# Editing a minibinder against an outer membrane beta-barrel protein

The target is an outer membrane protein beta-barrel domain-containing protein from Flavobacteriaceae.

Target sequence: MKKLLVIAALAFAGLGVVNAQEGSFNGGVNVGFPTGDTSDVSSFAMSVEANYLFDVSETFKVGPSISYLHYFGKDIEINGFGTIEVKDSGFLPVAAAARFVASEKFSVGADLGYGIGISPSGQEGAFYYRPMIGYSVSENVMLQATYTGMSKNSNTVSNFGVGAMFAL

Starting binder, the first template: SEEEKKIIKEFLKDQEEFIKEYKKDRKKLVKTFKKIEKVAGKDREKYIKLTEKFSKLLIKFAKKVIKYGLKAVKTAKKLEALD

Structure prediction before any mutation:
């Protein structure tokens, strides 16, 4: 994981050096509440994210995104048998992010890509999608609400999240 | 180490390729969106065709982000294996 953070930082730094006048960096943190079938095996999710967005127009932005998404496992009680522990899951979504600035304070958008499985060992990746709405409380801070989904072979891992994005 | 340098050189080559493709995709996305803006509310058939083209360009861009993201993870795993 430490080496992955170094490689991600170098990749994003390279984008900034070459493209500094054509885009903007954003970083953020989110907490998530598992939904659907995911709520049976996970109690809580957290993520950190970064993106680099360029202007397609005055109101529409697109760019690459990377994040670390962590689901905390929860114990499952089976009547008459006892408790089964579910391990935490870690993913590294890589995606294209799109944002539409709907008004001075409101944005809507989505991230689409792939959630790379990181932990536990053998964790499979899945198609990643994250629609969002954002409310800008300042020029540099946007609060956001998100729905994160990862789907493979009819299985979906999902959460509803809230967080903050910071212009860097 | 010599092996670490080899792995990092591979990553830098991948990064250069991604930046080159990113610049190409950025230009196509901006150009196509400007065309959509010019026909919106004026030519419904062209608007639909251009919106479809823009969507396909976004998908291609997302696929490249995935491709190079997977390569970056592979590089990180190679470096971790040397420890």
């Amino acid at each position: 994981m430490k080496k992955l953070l170094v490689i991600a930082a170098l990749a994003f730094a390279g984008l900034g050096v070459v493209n500094a006048q054509e885009g903007s960096f954003n970083g953020g943190v989110n907490v998530g509440f598992p939904t659907g079938d995911t709520s049976d095996v996970s109690s809580f999710a957290m993520s950190v994210e970064a993106n680099y967005l360029f202007d397609v127009s005055e109101t529409f932005k697109v760019g690459p995104s990377i994040s670390y998404l962590h689901y905390f496992g929860k114990d499952i009680e089976i009547n008459g048998f006892g408790t089964i522990e579910v391990k935490d899951s870690g993913f590294l979504p890589v995606a294209a992010a799109a944002r539409f600035v709907a008004s001075e304070k409101f944005s809507v958008g989505a991230d689409l890509g792939y959630g790379i499985g990181i932990s536990p060992s053998g964790q499979e990746g899945a198609f990643y999608y994250r629609p969002m709405i954002g409310y800008s409380v300042s020029e540099n801070v946007m609060l956001q609400a998100t729905y994160t989904g990862m789907s493979k072979n009819s299985n979906t891992v999902s959460n509803f999240g809230v967080g903050a994005m910071f212009a860097l | 180490s010599e092996e670490e340098k080899k792995i990092i050189k591979e990553f830098l080559k991948d990064q250069e390729e991604f930046i080159k493709e990113y610049k190409k995709d950025r230009k196509k996305l901006v150009k196509t969106f400007k065309k959509i803006e010019k026909v919106a509310g004026k030519d419904r058939e062209k608007y639909i065709k251009l919106t479809e083209k823009f969507s396909k360009l976004l998908i291609k861009f997302a696929k490249k982000v995935i491709k190079y993201g997977l390569k970056a993870v592979k590089t990180a795993k190679k470096l971790e294996a040397l420890d």

All structures and outcomes below are computed predictions, and none has been measured in an experiment.

## Val65Ile + Leu70Phe

The first candidate carries Val65Ile + Leu70Phe, both in binder helix 2, and ranks higher than the template. Ile65 keeps valine's contacts with target Pro64, Val94 and Ala95 and also reaches Ala96. Phe70 still meets target Ile116 and adds Tyr114. Elsewhere, binder Gln15 gains a hydrogen bond to the backbone of target Leu10, while binder Val30 and Val73 pick up target Phe54 and Ile118, respectively.

Larger nonpolar side chains probably cover these hydrophobic strands more fully, though neither edit can be credited alone. Both enter the template.

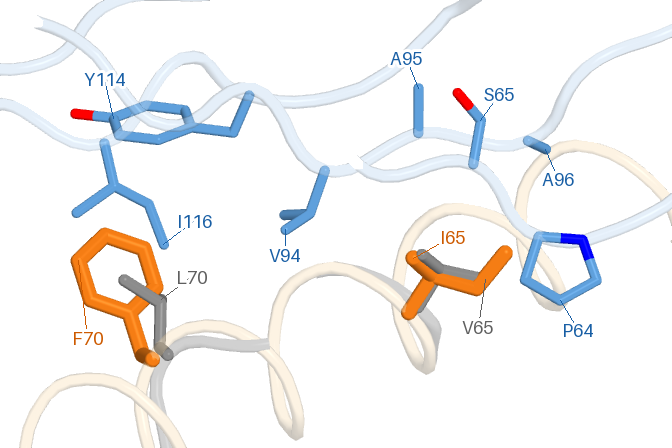
Val65Ile + Leu70Phe near target Pro64, Ala96, Tyr114 and Ile116, with old side chains in gray, new ones in orange and target residues in blue. Here and below, any dashes link polar atoms that lie close in one sampled model; some don't hold up in repeat predictions, and the text doesn't count them.

## Phe11Tyr + Phe33Asn + Ile65Arg

Phe11Tyr + Phe33Asn + Ile65Arg ranks far lower, so the template stands. In helix 1 of the template, Phe11 lies against target Ile7, Leu10 and Ala11, and Phe33 against target Val56, Ser57 and Phe60. The candidate cannot be placed reliably on the target, leaving its contacts unknown. Each edit adds polarity at a largely nonpolar patch, and burying arginine's charge in place of binder Ile65 could be costly.

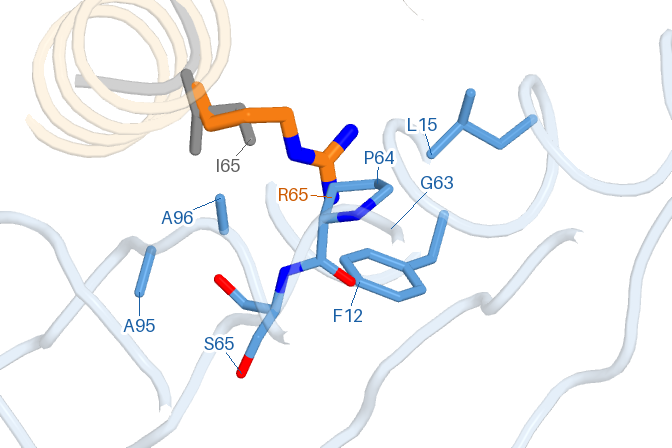
Ile65Arg laid onto the template's pose, near target Pro64, Ala95 and Ala96.

## Phe70Trp + Ala72Tyr + Asp83Arg

Together, Phe70Trp + Ala72Tyr + Asp83Arg are predicted to weaken binding greatly and are dropped. Before the edits, binder Phe70 covers target Tyr114 and Ile116, binder Ala72 grazes target Ile7, and the binder's terminal Asp83 forms a salt bridge with target Lys3. No dependable arrangement emerges afterward. The bulky rings may not fit, and arginine may repel the lysine that aspartate attracts.

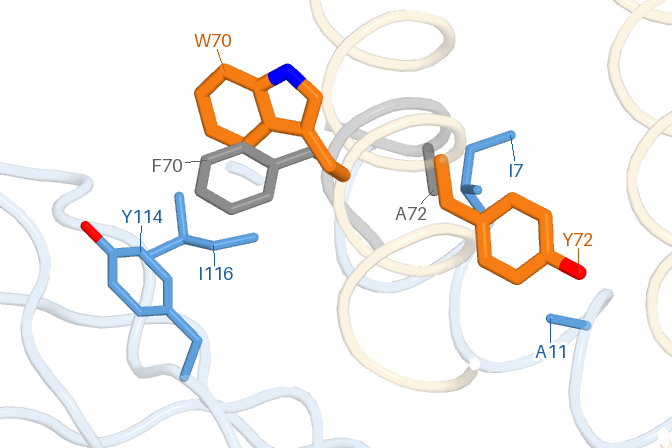
Phe70Trp + Ala72Tyr with target Ile7, Ala11, Tyr114 and Ile116.

## Leu29Thr + Glu80Asp

With Leu29Thr + Glu80Asp, the candidate ranks far below the template and is set aside. Binder Leu29, in helix 1, lightly touches target Phe54, Val56 and Val62. Binder Glu80, in helix 2, hydrogen-bonds to the backbone of target Met1 and rests against Lys3. The new interface is uncertain, but both replacements are shorter: threonine offers less nonpolar surface, and aspartate may fall short of that backbone.

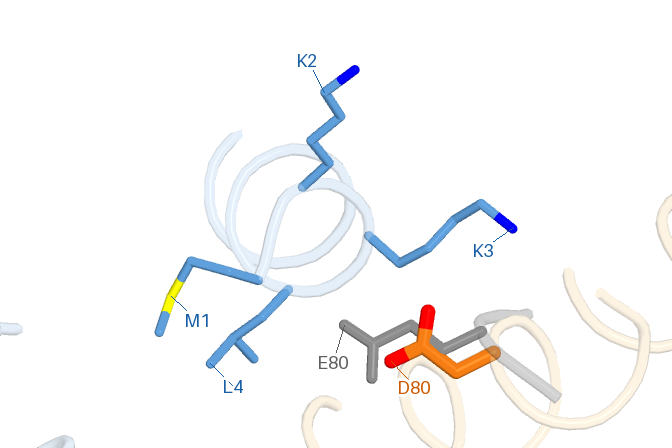
Glu80Asp beside target Met1, Lys2, Lys3 and Leu4.

## Leu29His + Leu58Ala

Leu29His + Leu58Ala ranks much lower and is not kept. In the template, Leu58 of helix 2 sits against target Val62, which binder Leu29 also brushes. The prediction gives no trustworthy placement for the candidate. Exchanging these leucines for a polar ring and a methyl group plausibly thins the hydrophobic cover over that strand.

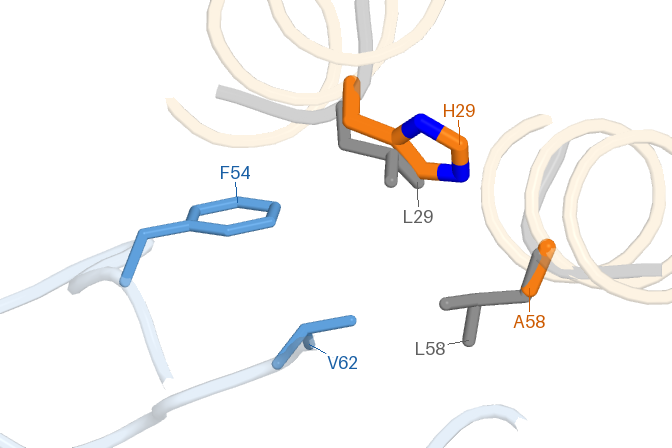
Leu29His + Leu58Ala overlaid on the template's pose, with target Phe54 and Val62.

## Leu29Ile + Lys77Arg

Leu29Ile + Lys77Arg is predicted to strengthen binding. Binder Ile29 settles against target Phe54, where leucine makes only glancing contact. In binder helix 2, Lys77 has no lasting partner, whereas Arg77 hydrogen-bonds to the backbone of target Gly117. The binder's own Phe54 loses contact with target Val56.

Isoleucine changes shape while staying nonpolar, and arginine offers more ways to donate a hydrogen bond. Either could explain the gain, and both are carried forward.

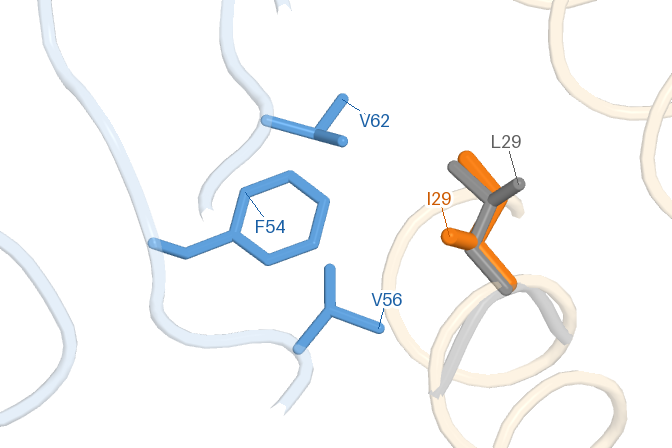
Leu29Ile among target Phe54, Val56 and Val62.

## Arg26Glu + Phe33Leu

The candidate with Arg26Glu + Phe33Leu ranks far lower, leaving the template unchanged. Arg26, in binder helix 1, hydrogen-bonds to target Asn19, forms a salt bridge with target Glu22 and lies against target Phe54. The edited binder has no reliable position. Glutamate would probably repel Glu22, and leucine may cover target Val56, Ser57 and Phe60 less well than a ring does.

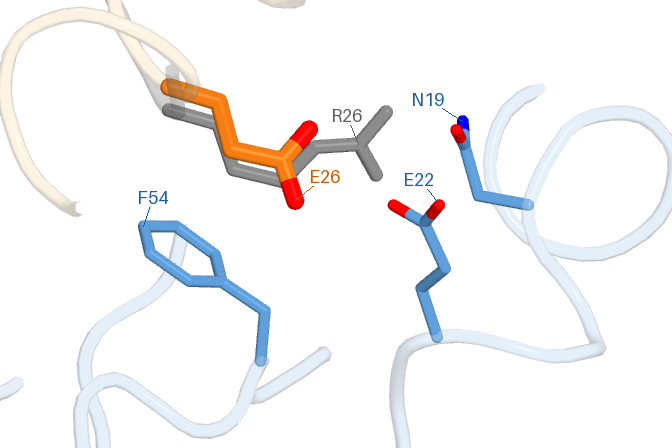
Arg26Glu placed on the template's pose, near target Asn19, Glu22 and Phe54.

## Phe54Gln + Ile66Lys

Much weaker binding is predicted for Phe54Gln + Ile66Lys, and neither edit is retained. In the template's helix 2, Phe54 meets target Phe60, and Ile66 lies over target Gly113 and Tyr114. The candidate's contacts cannot be assigned with confidence. An amide and a charged amine would likely give up water here without finding good partners in return.

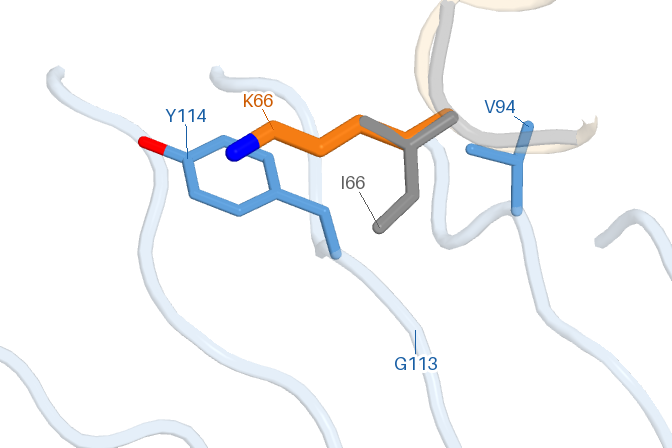
Ile66Lys superimposed on the template's pose, by target Val94, Gly113 and Tyr114.

## Gln15Asn

Gln15Asn, in binder helix 1, ranks about level with the template, which keeps glutamine. Gln15 hydrogen-bonds to the backbone of target Leu10 and Ala11, while the shorter asparagine only skims them. Binder Phe11 also loses target Leu10, but binder Ile19 gains target Leu15 and binder Tyr68 gains target Ala11. The new packing may offset the losses, or those hydrogen bonds may contribute little.

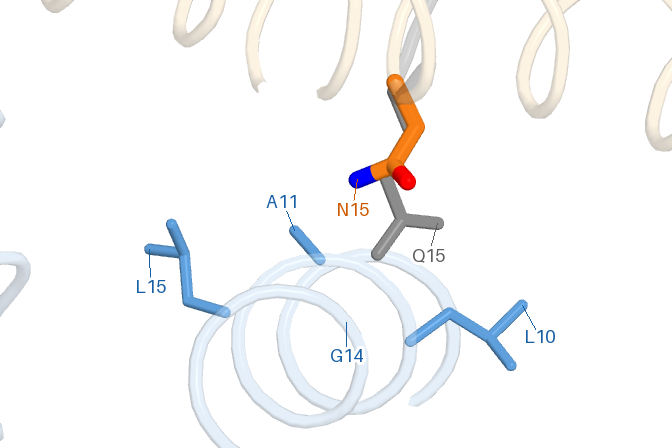
Gln15Asn alongside target Leu10, Ala11, Gly14 and Leu15.

## Phe11Trp

Phe11Trp leaves predicted binding essentially unchanged and is not adopted. Tryptophan touches target Ile7, Leu10 and Ala11 just as phenylalanine does, while binder Gln15 loses its hydrogen bond to the backbone of target Leu10. This part of the target helix seems to accept a larger ring without rewarding it.

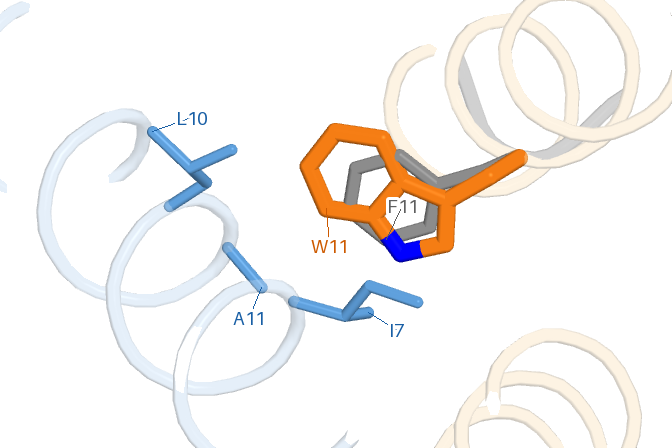
Phe11Trp against target Ile7, Leu10 and Ala11.

## Ala76Leu + Arg77Asp

Ala76Leu + Arg77Asp, late in binder helix 2, ranks far lower and is discarded. Leu76 keeps alanine's contact with target Leu4 and adds Lys3, and binder Phe18 gains target Pro64. However, Asp77 has no steady partner, so the hydrogen bond to target Gly117 disappears. Binder Glu80 also loses its hold on target Met1 and Lys3.

The lost backbone hydrogen bonds may outweigh the added packing. Aspartate cannot replace arginine as a donor, and leucine may displace binder Glu80, but the effects are not separated.

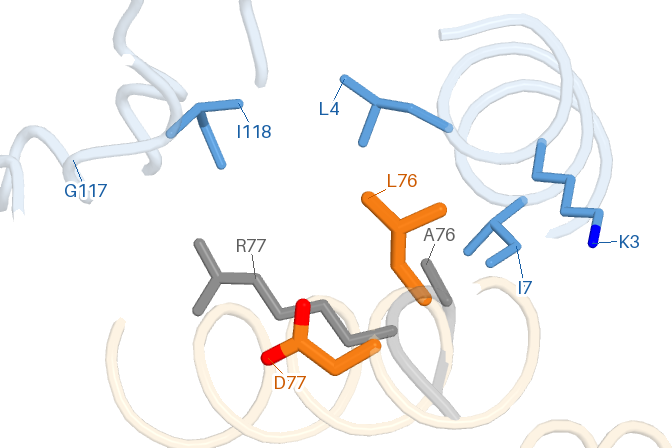
Ala76Leu + Arg77Asp with target Lys3, Leu4, Gly117 and Ile118.

## Arg26Leu

On its own, Arg26Leu is predicted to weaken binding sharply, so arginine stays. Leucine preserves the contact with target Phe54 but loses the hydrogen bond to Asn19 and the salt bridge to Glu22. Binder Tyr22 and Ile29 come away from target Phe54, and binder Leu58 from target Val62, although binder Val30 gains target Val56. This single edit suggests that arginine's polar tip anchors the region and helps hold neighboring packing in place.

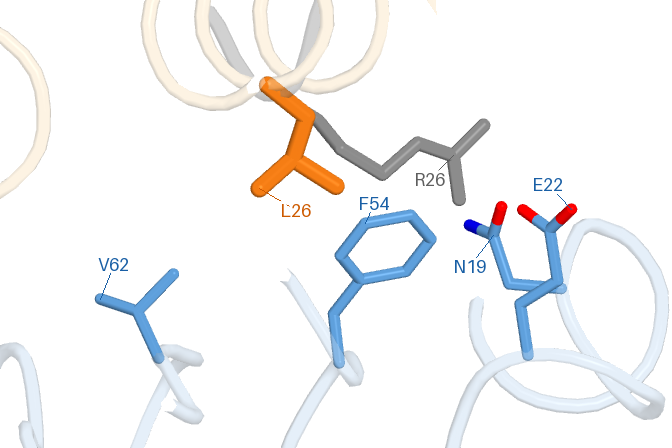
Arg26Leu near target Asn19, Glu22, Phe54 and Val62.

## Phe54Tyr

The binder edit Phe54Tyr ranks far below the template and is dropped. The original ring rests on target Phe60, whereas the tyrosine candidate finds no convincing orientation. Only a hydroxyl is added, so the site may lack either room or a hydrogen-bond partner for it. A need for a nonpolar side chain would also fit the earlier candidate containing Phe54Gln.

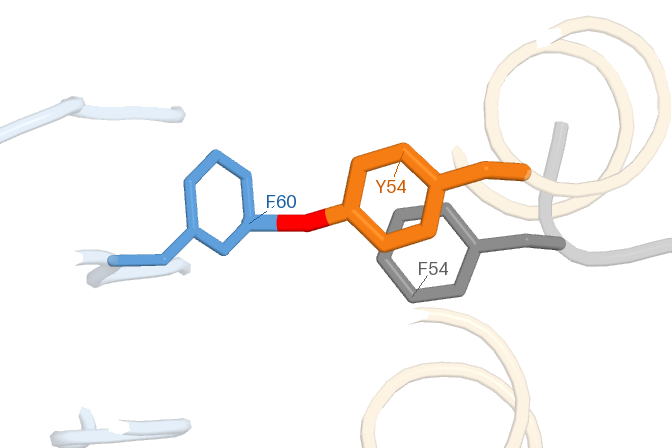
Binder Phe54Tyr next to target Phe60.

## Ile66Trp

A large drop in rank follows Ile66Trp, and the template keeps isoleucine. That side chain fits over target Gly113 and Tyr114, but with tryptophan the complex is too uncertain to read. Glycine leaves a shallow hollow on a strand, and an indole may be too large for this one. Being hydrophobic is apparently not enough here.

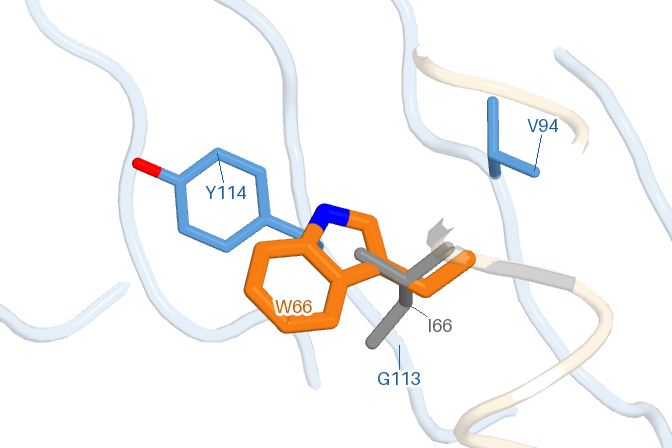
Ile66Trp with target Val94, Gly113 and Tyr114.

## Tyr68Phe

Tyr68Phe, in binder helix 2, ranks higher and joins the template. Tyrosine has no persistent target contact, while phenylalanine sits against target Ala11. Binder Leu12 gains target Leu10, and binder Phe18 loses its packing against target Leu15. Removing the hydroxyl probably lets the ring settle on the nonpolar helix without burying an unpaired polar group.

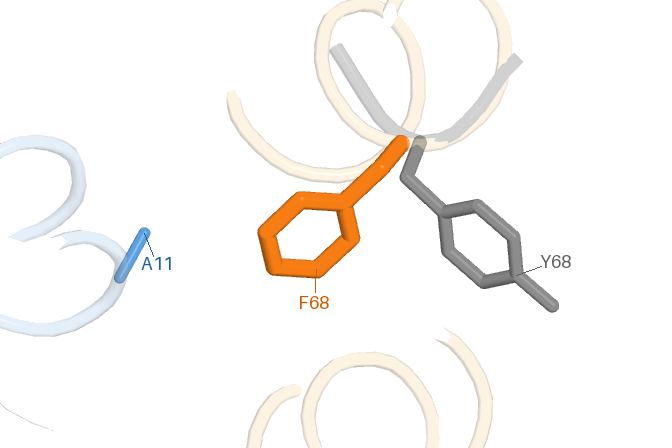
Tyr68Phe beside target Ala11.

## Arg26Val + Ala62Met

Arg26Val + Ala62Met is predicted to weaken binding substantially and is not carried forward. In the template, Arg26 engages target Asn19, Glu22 and Phe54, while Ala62 in helix 2 just reaches target Ala96 and Leu112. No reliable interface is predicted for the candidate. Valine cannot make arginine's polar contacts, which could suffice to explain the drop given Arg26Leu. Methionine's own effect remains unknown.

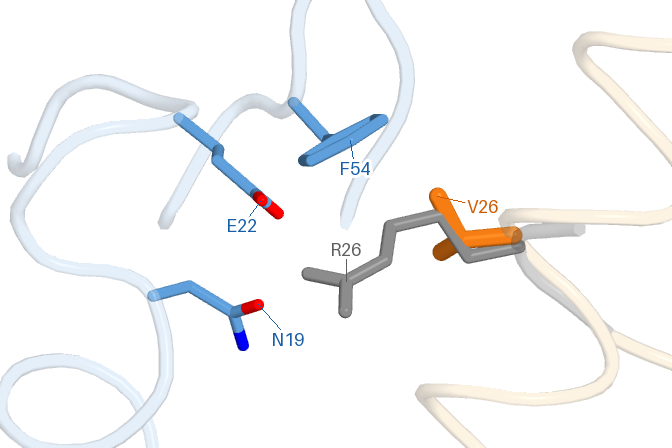
Arg26Val with target Asn19, Glu22 and Phe54.

## Glu16Lys + Phe18Tyr + Ala72Ile

The candidate carrying Glu16Lys + Phe18Tyr + Ala72Ile ranks higher and becomes the template. In binder helix 1, position 16 has no stable target contact before or after, and Tyr18 grazes target Pro64 as well as the Leu15 that phenylalanine brushes. In helix 2, Ala72 only skims target Leu4 and Ile7, whereas Ile72 nestles against Ile7, Ala8 and Ala11. Binder Phe61 also gains target Phe54.

Filling the space beside the target's small alanines is a plausible explanation, but no candidate isolates Ala72Ile from the accompanying edits.

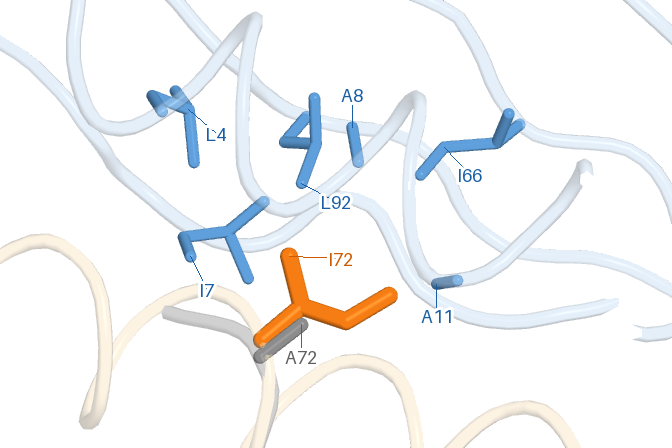
Ala72Ile among target Leu4, Ile7, Ala8 and Ala11.

## The resulting design

This last template is the best design overall and ranks far higher than the start, with a confidently predicted interface. It carries Glu16Lys + Phe18Tyr + Leu29Ile + Val65Ile + Tyr68Phe + Leu70Phe + Ala72Ile + Lys77Arg.

Final sequence: SEEEKKIIKEFLKDQKEYIKEYKKDRKKIVKTFKKIEKVAGKDREKYIKLTEKFSKLLIKFAKKIIKFGFKIVKTARKLEALD

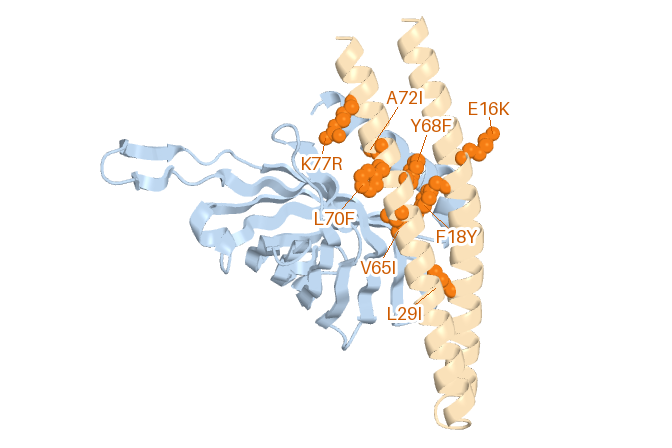
The whole final complex, with the target in pale blue, the binder in pale orange and side chains that differ from the start as orange spheres.

## What this target wants from a binder

The predictions favor a broad, closely fitted nonpolar face. Against the target's strands, the binder uses aromatic rings at 22, 33, 54, 61 and 70, and isoleucines at 29, 65 and 66. Against the target helix around Ile7 and Ala11, the favored residues are phenylalanine at binder position 68, isoleucine at 72, and phenylalanine or tryptophan at 11. Single edits support the choices at 11, 54, 66 and 68, while the others rest on combined edits or modelled contacts.

Around that face, the predictions favor polar side chains that reach a partner. Binder Arg26, facing target Asn19 and Glu22, has the clearest support. The best design also keeps Arg77 and Glu80 bonded to the target backbone and pairs its Glu4 and Asp83 with target Lys3. Binder position 15 accepts glutamine or asparagine about equally.

The changes to avoid in the binder, by these predictions, are replacing Arg26, adding a hydroxyl to the ring at 54 or 68, and placing tryptophan at 66. Combined edits also argue, less directly, against shortening or reversing the charge of the polar anchors near the binder's end, and against putting polar or charged side chains into the middle of the nonpolar face.